Swapping residues in a nanobody against a type III pantothenate kinase

The target is a type III pantothenate kinase from Sphaerobacteraceae: MLLVLDVSNRQTAVALFDADRSGPWWISTDPNRTADEVGLLLETLLRHRGVDPTRLRGAVLGSVVPALTRTVSQACARYLGLEPLVVGPGVRTGVRVRTDNPREVGPDRIANALAAFRRYGGPAVVVDFSSTTTFDAVSAQGDYLGSAIAPGLDMASGALAQRAAQLREVELLRPERVIGRNTVAAIQSGLVFGFAALVDGIAERMKSELGGGRVIATGPDVGPVQAEARSIDVVDPMLTLDGLHLIWELNAGEGSSR

The starting nanobody, numbered sequentially like the target and not by an antibody scheme, is: QVKLEESGGGSVQAGGSLRLSCAASGHFSSNAIMGWFRQVPGKEREGVARILLSEGRAWYADSVRDRFTISQDNAKNTVYLQMNSLKLEDTAIYYCTLQPVGRSGVGGYPNVWGQGTQVTVSS

Structure prediction before any mutation:
Amino acid sequence: MLLVLDVSNRQTAVALFDADRSGPWWISTDPNRTADEVGLLLETLLRHRGVDPTRLRGAVLGSVVPALTRTVSQACARYLGLEPLVVGPGVRTGVRVRTDNPREVGPDRIANALAAFRRYGGPAVVVDFSSTTTFDAVSAQGDYLGSAIAPGLDMASGALAQRAAQLREVELLRPERVIGRNTVAAIQSGLVFGFAALVDGIAERMKSELGGGRVIATGPDVGPVQAEARSIDVVDPMLTLDGLHLIWELNAGEGSSR
Amino acid sequence: QVKLEESGGGSVQAGGSLRLSCAASGHFSSNAIMGWFRQVPGKEREGVARILLSEGRAWYADSVRDRFTISQDNAKNTVYLQMNSLKLEDTAIYYCTLQPVGRSGVGGYPNVWGQGTQVTVSS
């Protein structure tokens, strides 16, 4: 049984990989948490689910929040008796990064690229609808070639409410028509149909540079945009967790007697 | 470069006791998790007990809780598993393990394994 931890900016996913995947379960991401707070949360979550920590044979951690990387590792050691594999420099990822500064590519984007390539082949464009909207280009050989980064849906919605008089936060729902006849519908149209158009425009430009390929979408905010973005071929909500699992497998095989 | 040598295995009647020892040699950090896994033929290896050497905190499988005790002697770089009230289902090959803590790129799985020692509980 493998523990998989994905620390994102807003939420941290906790999953277990065995014959089947269990989870994900979610805790809020708080950079100010101590190792003891994180450790008690993880231990309590596992015990509540009836999971004996000694059945964990390994763990893997992907973190985009630097303050929590060591904190979560210490929590695992102190409360689970298990040191996680921290995805980062010096870890075999199965993905050759061909950008100018490979160290800048976060573990979530590497995990997404690996999972997308292994499950769907290359070339591929991965679109992740999270705190930002990211587009990651994967070659026919499975290499990470580069990216585009746009605001996330929640970020854009918040900016409208903060910066424009008489505008307010709205639910991220598809309106009936693109021509909104009131402020709520107008905002929803611009966010949902506008981001669908953004996704299609960038994905088609990337596919042209790649010579074809599939567009794989993931992330918590894919729902509102999914039906309107014509470029999306596959929606895979577990892509990051599956990628972290694959990275762990690449490293667990070395020096192991099983 | 780390080597683990187990000892103390053997045969015992149900209800009896055994003490396993694991001596670690070579270069390793005092910040490590040492422990014991066991394997019954035809089954996967399972965790039995673990100890965080820096803090002395221990974890036990539910099946051995209150019967087995893991302890350490840091002066000898040795970990012990005291196995009391042994049951037929405790029959297995017992492996000592070591996992470094706080080293980038080497975590995620016990990196060092002993050769294993047979424990047989009869009748």
């Amino acid at each position: 049984m493998l523990l998989v931890l994905d620390v994102s900016n807003r939420q941290t996913a906790v999953a277990l990989f065995d014959a089947d995947r269990s989870g994900p379960w979610w805790i809020s991401t708080d950079p100010n948490r101590t190792a003891d707070e994180v450790g008690l949360l993880l231990e309590t979550l596992l015990r509540h689910r009836g999971v004996d920590p000694t059945r964990l044979r390994g763990a893997v951690l992907g973190s985009v929040v630097p303050a929590l990387t060591r904190t979560v590792s210490q929590a695992c050691a102190r409360y689970l008796g298990l040191e996680p594999l921290v995805v980062g420099p010096g870890v075999r990822t199965g993905v050759r990064v061909r950008t100018d500064n490979p160290r800048e590519v976060g573990p979530d984007r590497i995990a997404n690229a690996l999972a997308a390539f292994r499950r769907y082949g290359g070339p591929a464009v991965v679109v992740d609808f999270s705190s930002t909207t990211t587009f990651d280009a994967v070659s026919a050989q499975g290499d990470y070639l580069g990216s585009a980064i746009a605001p996330g849906l929640d970020m854009a919605s918040g900016a409208l409410a903060q910066r424009a008089a008489q505008l307010r936060e709205v639910e991220l729902l598809r309106p009936e028509r693109v021509i909104g006849r009131n402020t709520v519908a107008a905002i929803q149209s611009g966010l949902v149909f506008g981001f669908a158009a953004l996704v299609d425009g960038i994905a088609e430009r990337m596919k042209s540079e790649l010579g074809g390929g599939r567009v794989i979408a993931t992330g918590p905010d894919v729902g509102p945009v999914q039906a309107e973005a014509r470029s999306i071929d596959v929606v895979d909500p577990m892509l990051t967790l599956d990628g972290l699992h694959l990275i762990w497998e690449l490293n667990a095989g070395e020096g192991s007697s099983r | 470069q780390v080597k683990l040598e187990e000892s103390g295995g053997g045969s015992v009647q149900a209800g009896g006791s055994l003490r396993l020892s694991c001596a670690a040699s070579g270069h390793f950090s005092s910040n490590a998790i040492m422990g014991w896994f066991r394997q019954v033929p035809g089954k996967e290896r399972e965790g039995v007990a673990r100890i965080l050497l820096s803090e002395g905190r221990a974890w036990y499988a539910d099946s051995v809780r209150d019967r087995f005790t893991i302890s350490q002697d840091n002066a000898k770089n040795t970990v012990y598993l005291q196995m009391n009230s042994l049951k037929l289902e405790d029959t297995a090959i017992y492996y000592c393990t070591l996992q470094p803590v706080g080293r980038s790129g080497v975590g995620g799985y016990p990196n060092v394994w002993g050769q294993g020692t047979q424990v047989t509980v009869s009748s």

All structures here are computed, and each change in binding reflects how a model rates the variant's interface, not a measurement.

The first round makes the swaps Ile33Gly + Pro100Glu + Gly107Lys. In the parent sequence, the best design so far, Ile33 of CDR1 rests against the target's Gly81 and Leu82, while Pro100 and Gly107 of CDR3 graze the area around target Glu83. The variant ranks far worse and is dropped. It has no reliable pose, and no single swap can be blamed.

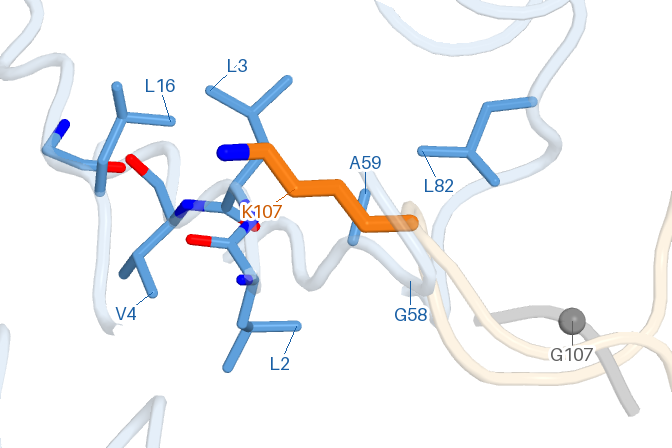
Gly107Lys is overlaid on the parent pose near target Gly58, Ala59 and Leu82, with the old side chain gray, the new one orange and target residues blue. The close-ups each come from a single predicted structure, whose polar contacts are dashed; a bond that most other predictions lack is treated as absent in the text.

Leu52Ser shortens a CDR2 side chain that lies against the target's Arg78. Predicted binding is much weaker, so leucine stays. The model cannot place the variant with confidence, perhaps because a small, polar serine cannot cover the hydrocarbon stem of the arginine.

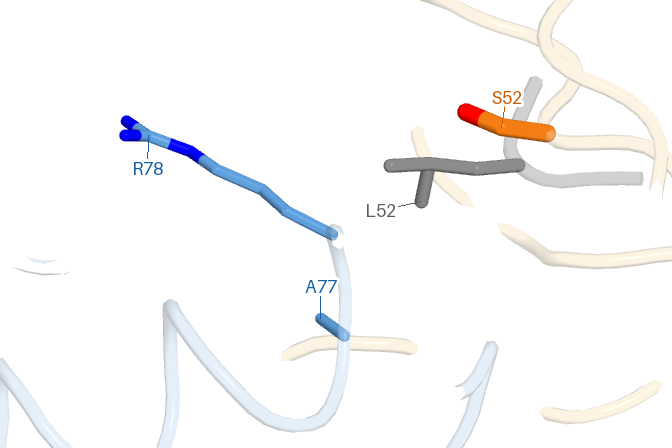
Leu52Ser is shown beside target Ala77 and Arg78.

Gly107Leu adds a side chain where the binder brushes target Glu83, Pro84 and Leu85. The calculation strongly disfavors it, and glycine is retained. No dependable pose emerges, as with lysine here, suggesting that the loop needs glycine's small size or backbone freedom.

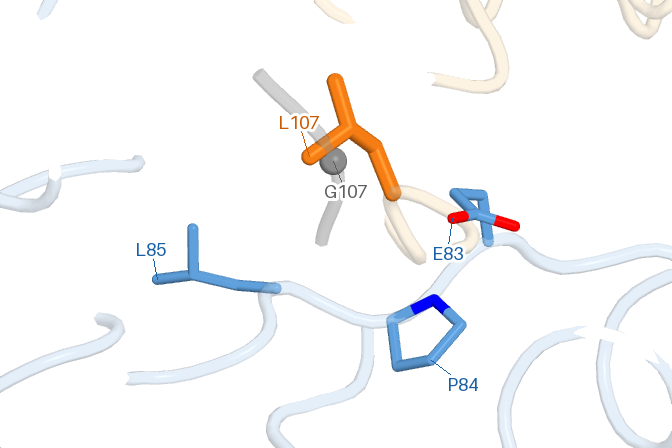
Gly107Leu is overlaid on the parent pose by target Glu83, Pro84 and Leu85.

Next comes Arg57Ser + Arg103Leu. Arg57 in CDR2 forms a salt bridge with the target's Glu43, hydrogen-bonds to its Arg78 backbone and leans on its Tyr79; the binder's Arg103 has no steady partner. This pair ranks far worse and is discarded. The binding mode becomes uncertain, plausibly through loss of Arg57's contacts, though that swap is not tested alone.

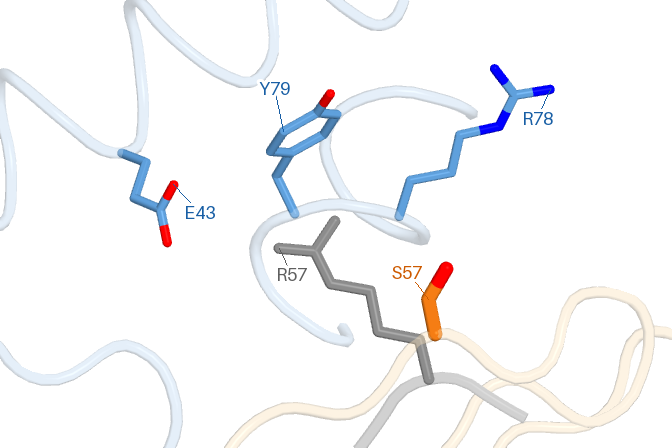
Arg57Ser is shown with target Glu43, Arg78 and Tyr79.

Arg50Tyr replaces a CDR2 residue that hydrogen-bonds to the target backbone at Pro53, Leu56, Leu80 and Gly81. Predicted binding weakens sharply, and the parent sequence stands. The variant finds no trustworthy pose. Arginine can donate hydrogen bonds to several carbonyl oxygens at once, which tyrosine's lone hydroxyl probably cannot replace.

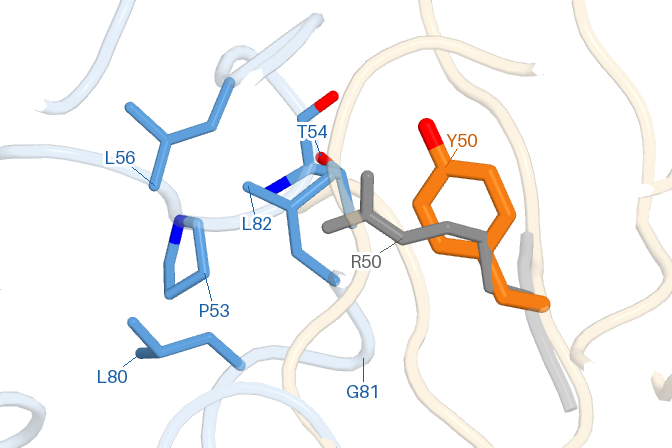
Arg50Tyr is overlaid on the parent pose among target Pro53, Leu56, Leu80 and Gly81.

In Glu55Asp + Gly108Arg, the old CDR2 glutamate pairs with target Arg78, and the old CDR3 glycine makes backbone hydrogen bonds to target Ala59, Glu83 and Trp248. The combination is heavily disfavored by the calculation and set aside. Its placement is unresolved: aspartate may be too short for the salt bridge, or arginine too bulky for the loop.

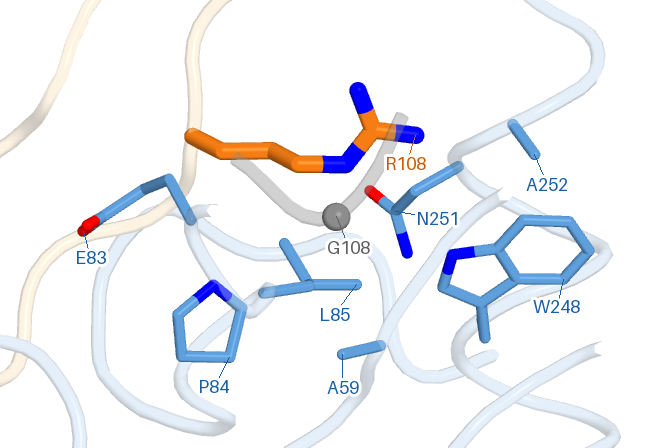
Gly108Arg is overlaid on the parent pose near target Ala59, Glu83 and Trp248.

Ser104Arg + Val106Pro + Gly108Pro alters CDR3 alone. Ser104 skims the target's Pro89, Val106 has no lasting contact, and Gly108 makes the backbone bonds just described. The variant ranks better and becomes the parent sequence. Pro106 now packs against target Pro89, although Pro108 keeps no steady contact and Arg104 sits near the like-charged target Arg70. The prolines may stiffen the loop in a useful shape, but the three swaps share the credit.

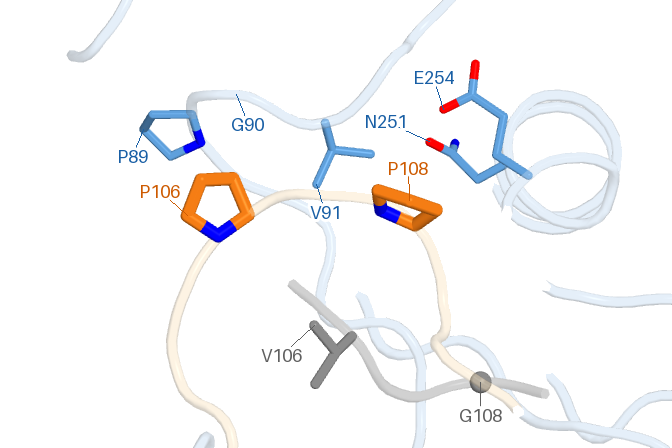
Gly108Pro and Val106Pro are shown near target Pro89, Val91 and Asn251, with the old binder overlaid on the new pose.

Ile33Asp + Pro108Thr changes an isoleucine now nestled against target Ala77, Gly81 and Leu82, along with a proline that has no regular partner. Predicted binding is far weaker, and neither swap is kept. With no credible pose to inspect, the likely costs are a charge on a nonpolar patch, a looser CDR3, or both.

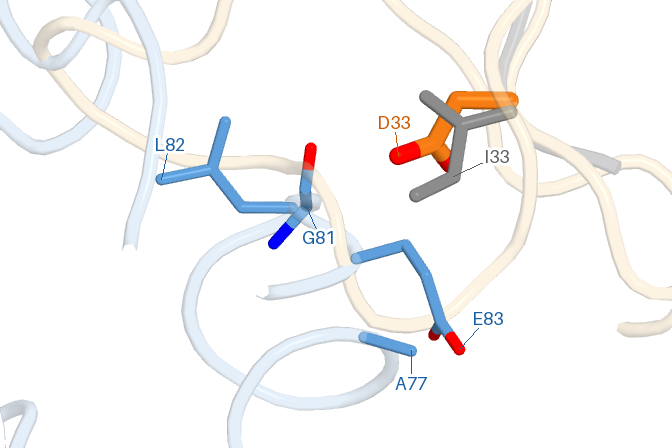
Ile33Asp is overlaid on the parent pose by target Ala77, Gly81 and Leu82.

The following round tries Arg50Leu + Trp59Asn + Gln99Arg. Arg50 holds its backbone bonds, Trp59 in CDR2 covers target residues 78 to 81 and bonds to the Tyr79 backbone, and Gln99 in CDR3 bonds to the backbone of target Glu83. The calculation disfavors the trio by a wide margin, leaving the parent sequence unchanged. No convincing complex forms. Leucine's side chain cannot hydrogen-bond, which fits the earlier result at position 50, but the other swaps may contribute.

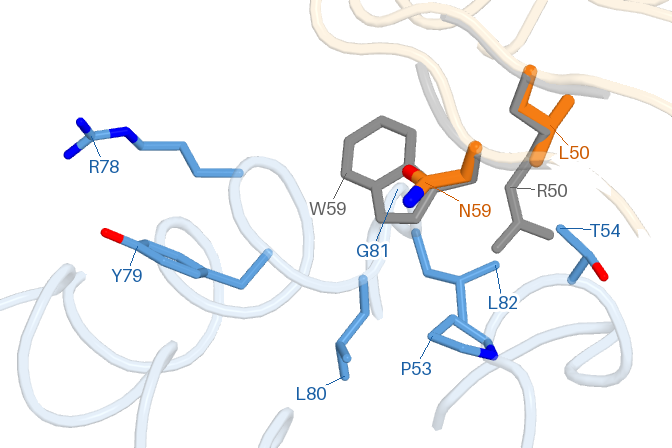
Trp59Asn and Arg50Leu are overlaid on the parent pose near target Pro53 and Arg78 through Leu82.

Leu52Arg + Glu55Asp + Pro108Asn changes two residues that engage target Arg78, plus the unpartnered proline. It ranks far worse and is not carried forward. The pose is again uncertain. Placing one arginine against another while shortening the neighboring acid could well spoil this site.

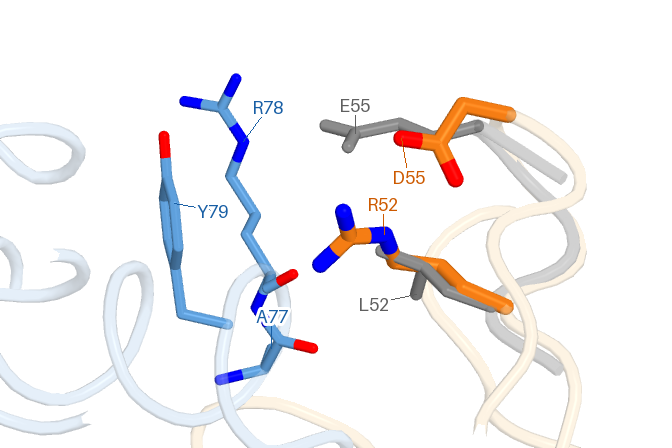
Leu52Arg and Glu55Asp are overlaid on the parent pose beside target Ala77, Arg78 and Tyr79.

Arg57Met + Pro106Ala replaces the residues that pair with target Glu43 and pack against target Pro89, respectively. Predicted binding is weaker, so both originals remain. Met57 only grazes target Arg78, and Ala106 has no stable contact. The binder shifts, gaining a salt bridge from its Asp62 to target Arg47 but losing packing by its Leu52 and Val101. The new bridge apparently does not offset the losses.

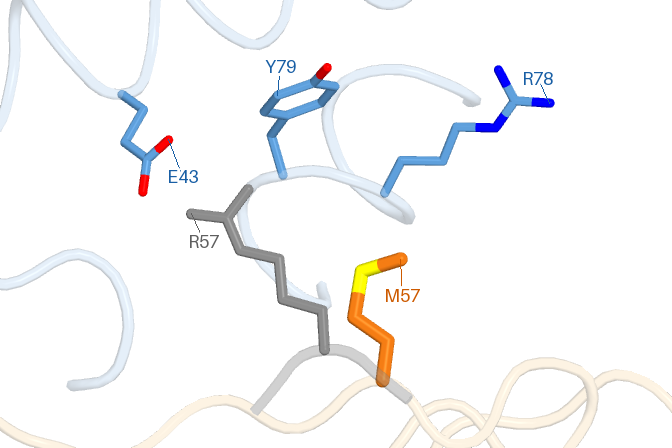
Arg57Met is shown with target Glu43, Arg78 and Tyr79.

Arg103Gln + Arg104Gly removes two positive charges from CDR3, one just touching target Glu83 and the other close to target Arg70. The calculation strongly favors the result, which becomes the parent sequence. Both new residues touch the target only lightly, but the binder's Gly107 gains a backbone-to-backbone hydrogen bond with target Val86, and its Pro108 settles against target Leu85. Less repulsion and bulk probably let the loop lie closer, though the two swaps cannot be separated.

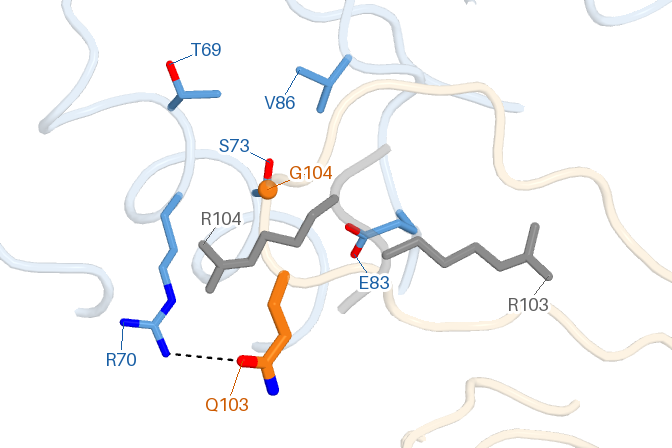
Arg104Gly and Arg103Gln are shown near target Arg70, Glu83 and Val86, with the old binder overlaid on the new pose.

Trp59Val shrinks a side chain that spans target Pro53 and residues 78 to 81 and bonds to the Tyr79 backbone. The variant ranks better and is adopted. Val59 still packs against target Tyr79, Leu80 and Gly81. Nearby, the binder's Leu52 reaches target Ala77 and its Arg57 trades target Glu43 for Asp36, although Arg57 also nears the like-charged target Arg78 and Arg50 loses two backbone bonds. A compact nonpolar residue may let CDR2 reseat more comfortably.

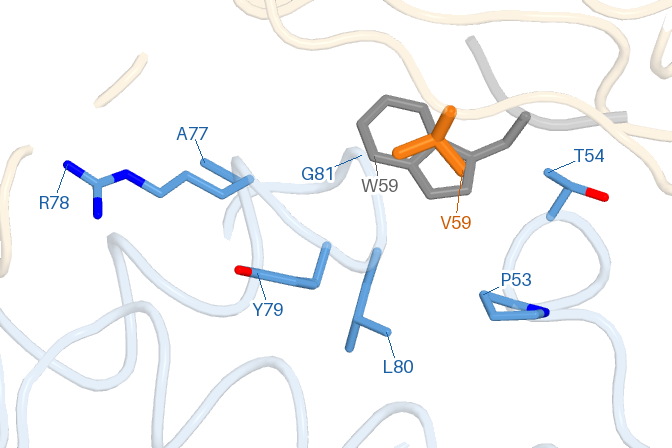
Trp59Val is shown with target Pro53 and Ala77 through Gly81.

Gly104Leu + Pro106Val + Tyr109Arg returns to CDR3. Gly104 lightly touches target residues including Arg70 and Val86, Pro106 rests on target Gly88 and Pro89, and Tyr109 lies against target Glu83. Predicted binding is weaker, and the swaps are dropped. Leu104 and Val106 make only glancing contacts, and Arg109 forms no steady pair with the target's glutamate. The binder's Arg50 regains two bonds, but its Gly107 loses the one to target Val86, suggesting a less snug loop.

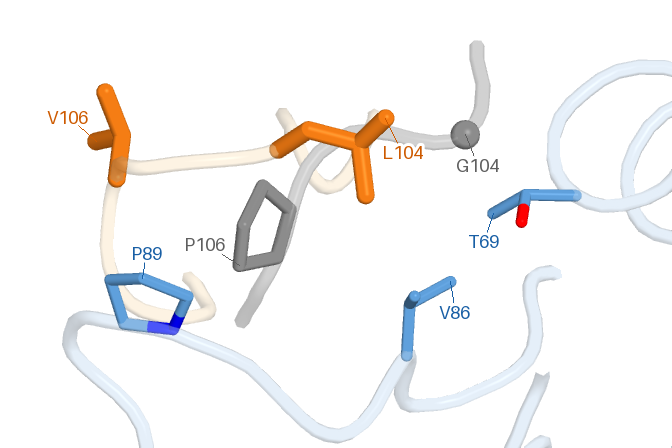
Pro106Val and Gly104Leu are shown near target Thr69, Val86 and Pro89, with the old binder overlaid on the new pose.

The best design carries Trp59Val + Arg103Gln + Ser104Gly + Val106Pro + Gly108Pro. It ranks far better than the start and has a confidently predicted interface: QVKLEESGGGSVQAGGSLRLSCAASGHFSSNAIMGWFRQVPGKEREGVARILLSEGRAVYADSVRDRFTISQDNAKNTVYLQMNSLKLEDTAIYYCTLQPVGQGGPGPYPNVWGQGTQVTVSS

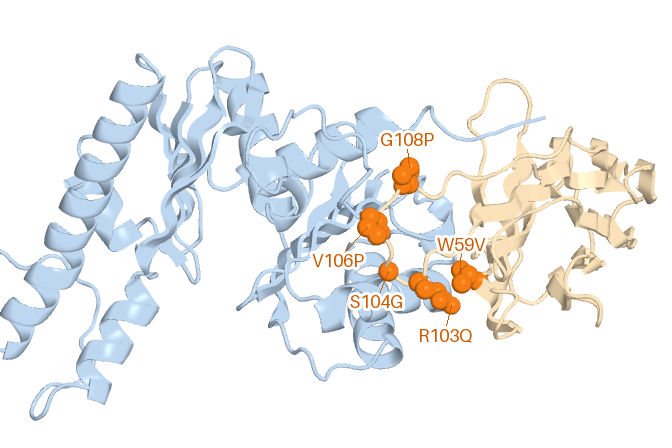
The final complex shows the target in pale blue, the binder in pale orange and side chains that differ from the start as orange spheres.

Along target residues 77 to 82, the predictions favor nonpolar packing by the binder's Ile33, Leu52 and a compact Val59, with Arg50 bonding to the backbone of target Gly81. Around that patch, the binder's Glu55, Arg57 and Asp62 pair with target Arg78, Asp36 and Arg47, respectively. Along target residues 83 to 89, the calculation prefers a close-lying CDR3: Gln99 and Gly102 bond to target Glu83, Val101 and Tyr109 pack against it, Gly107 bonds to target Val86, and prolines 106 and 108 supply further packing.

The clearest swaps to avoid, each disfavored on its own, are tyrosine at binder position 50, serine at 52 and leucine at 107. Combined swaps also argue, less directly, against a charge at 33, losing Arg57 or Pro106, and placing bulk or positive charge at 104, near the target's Arg70.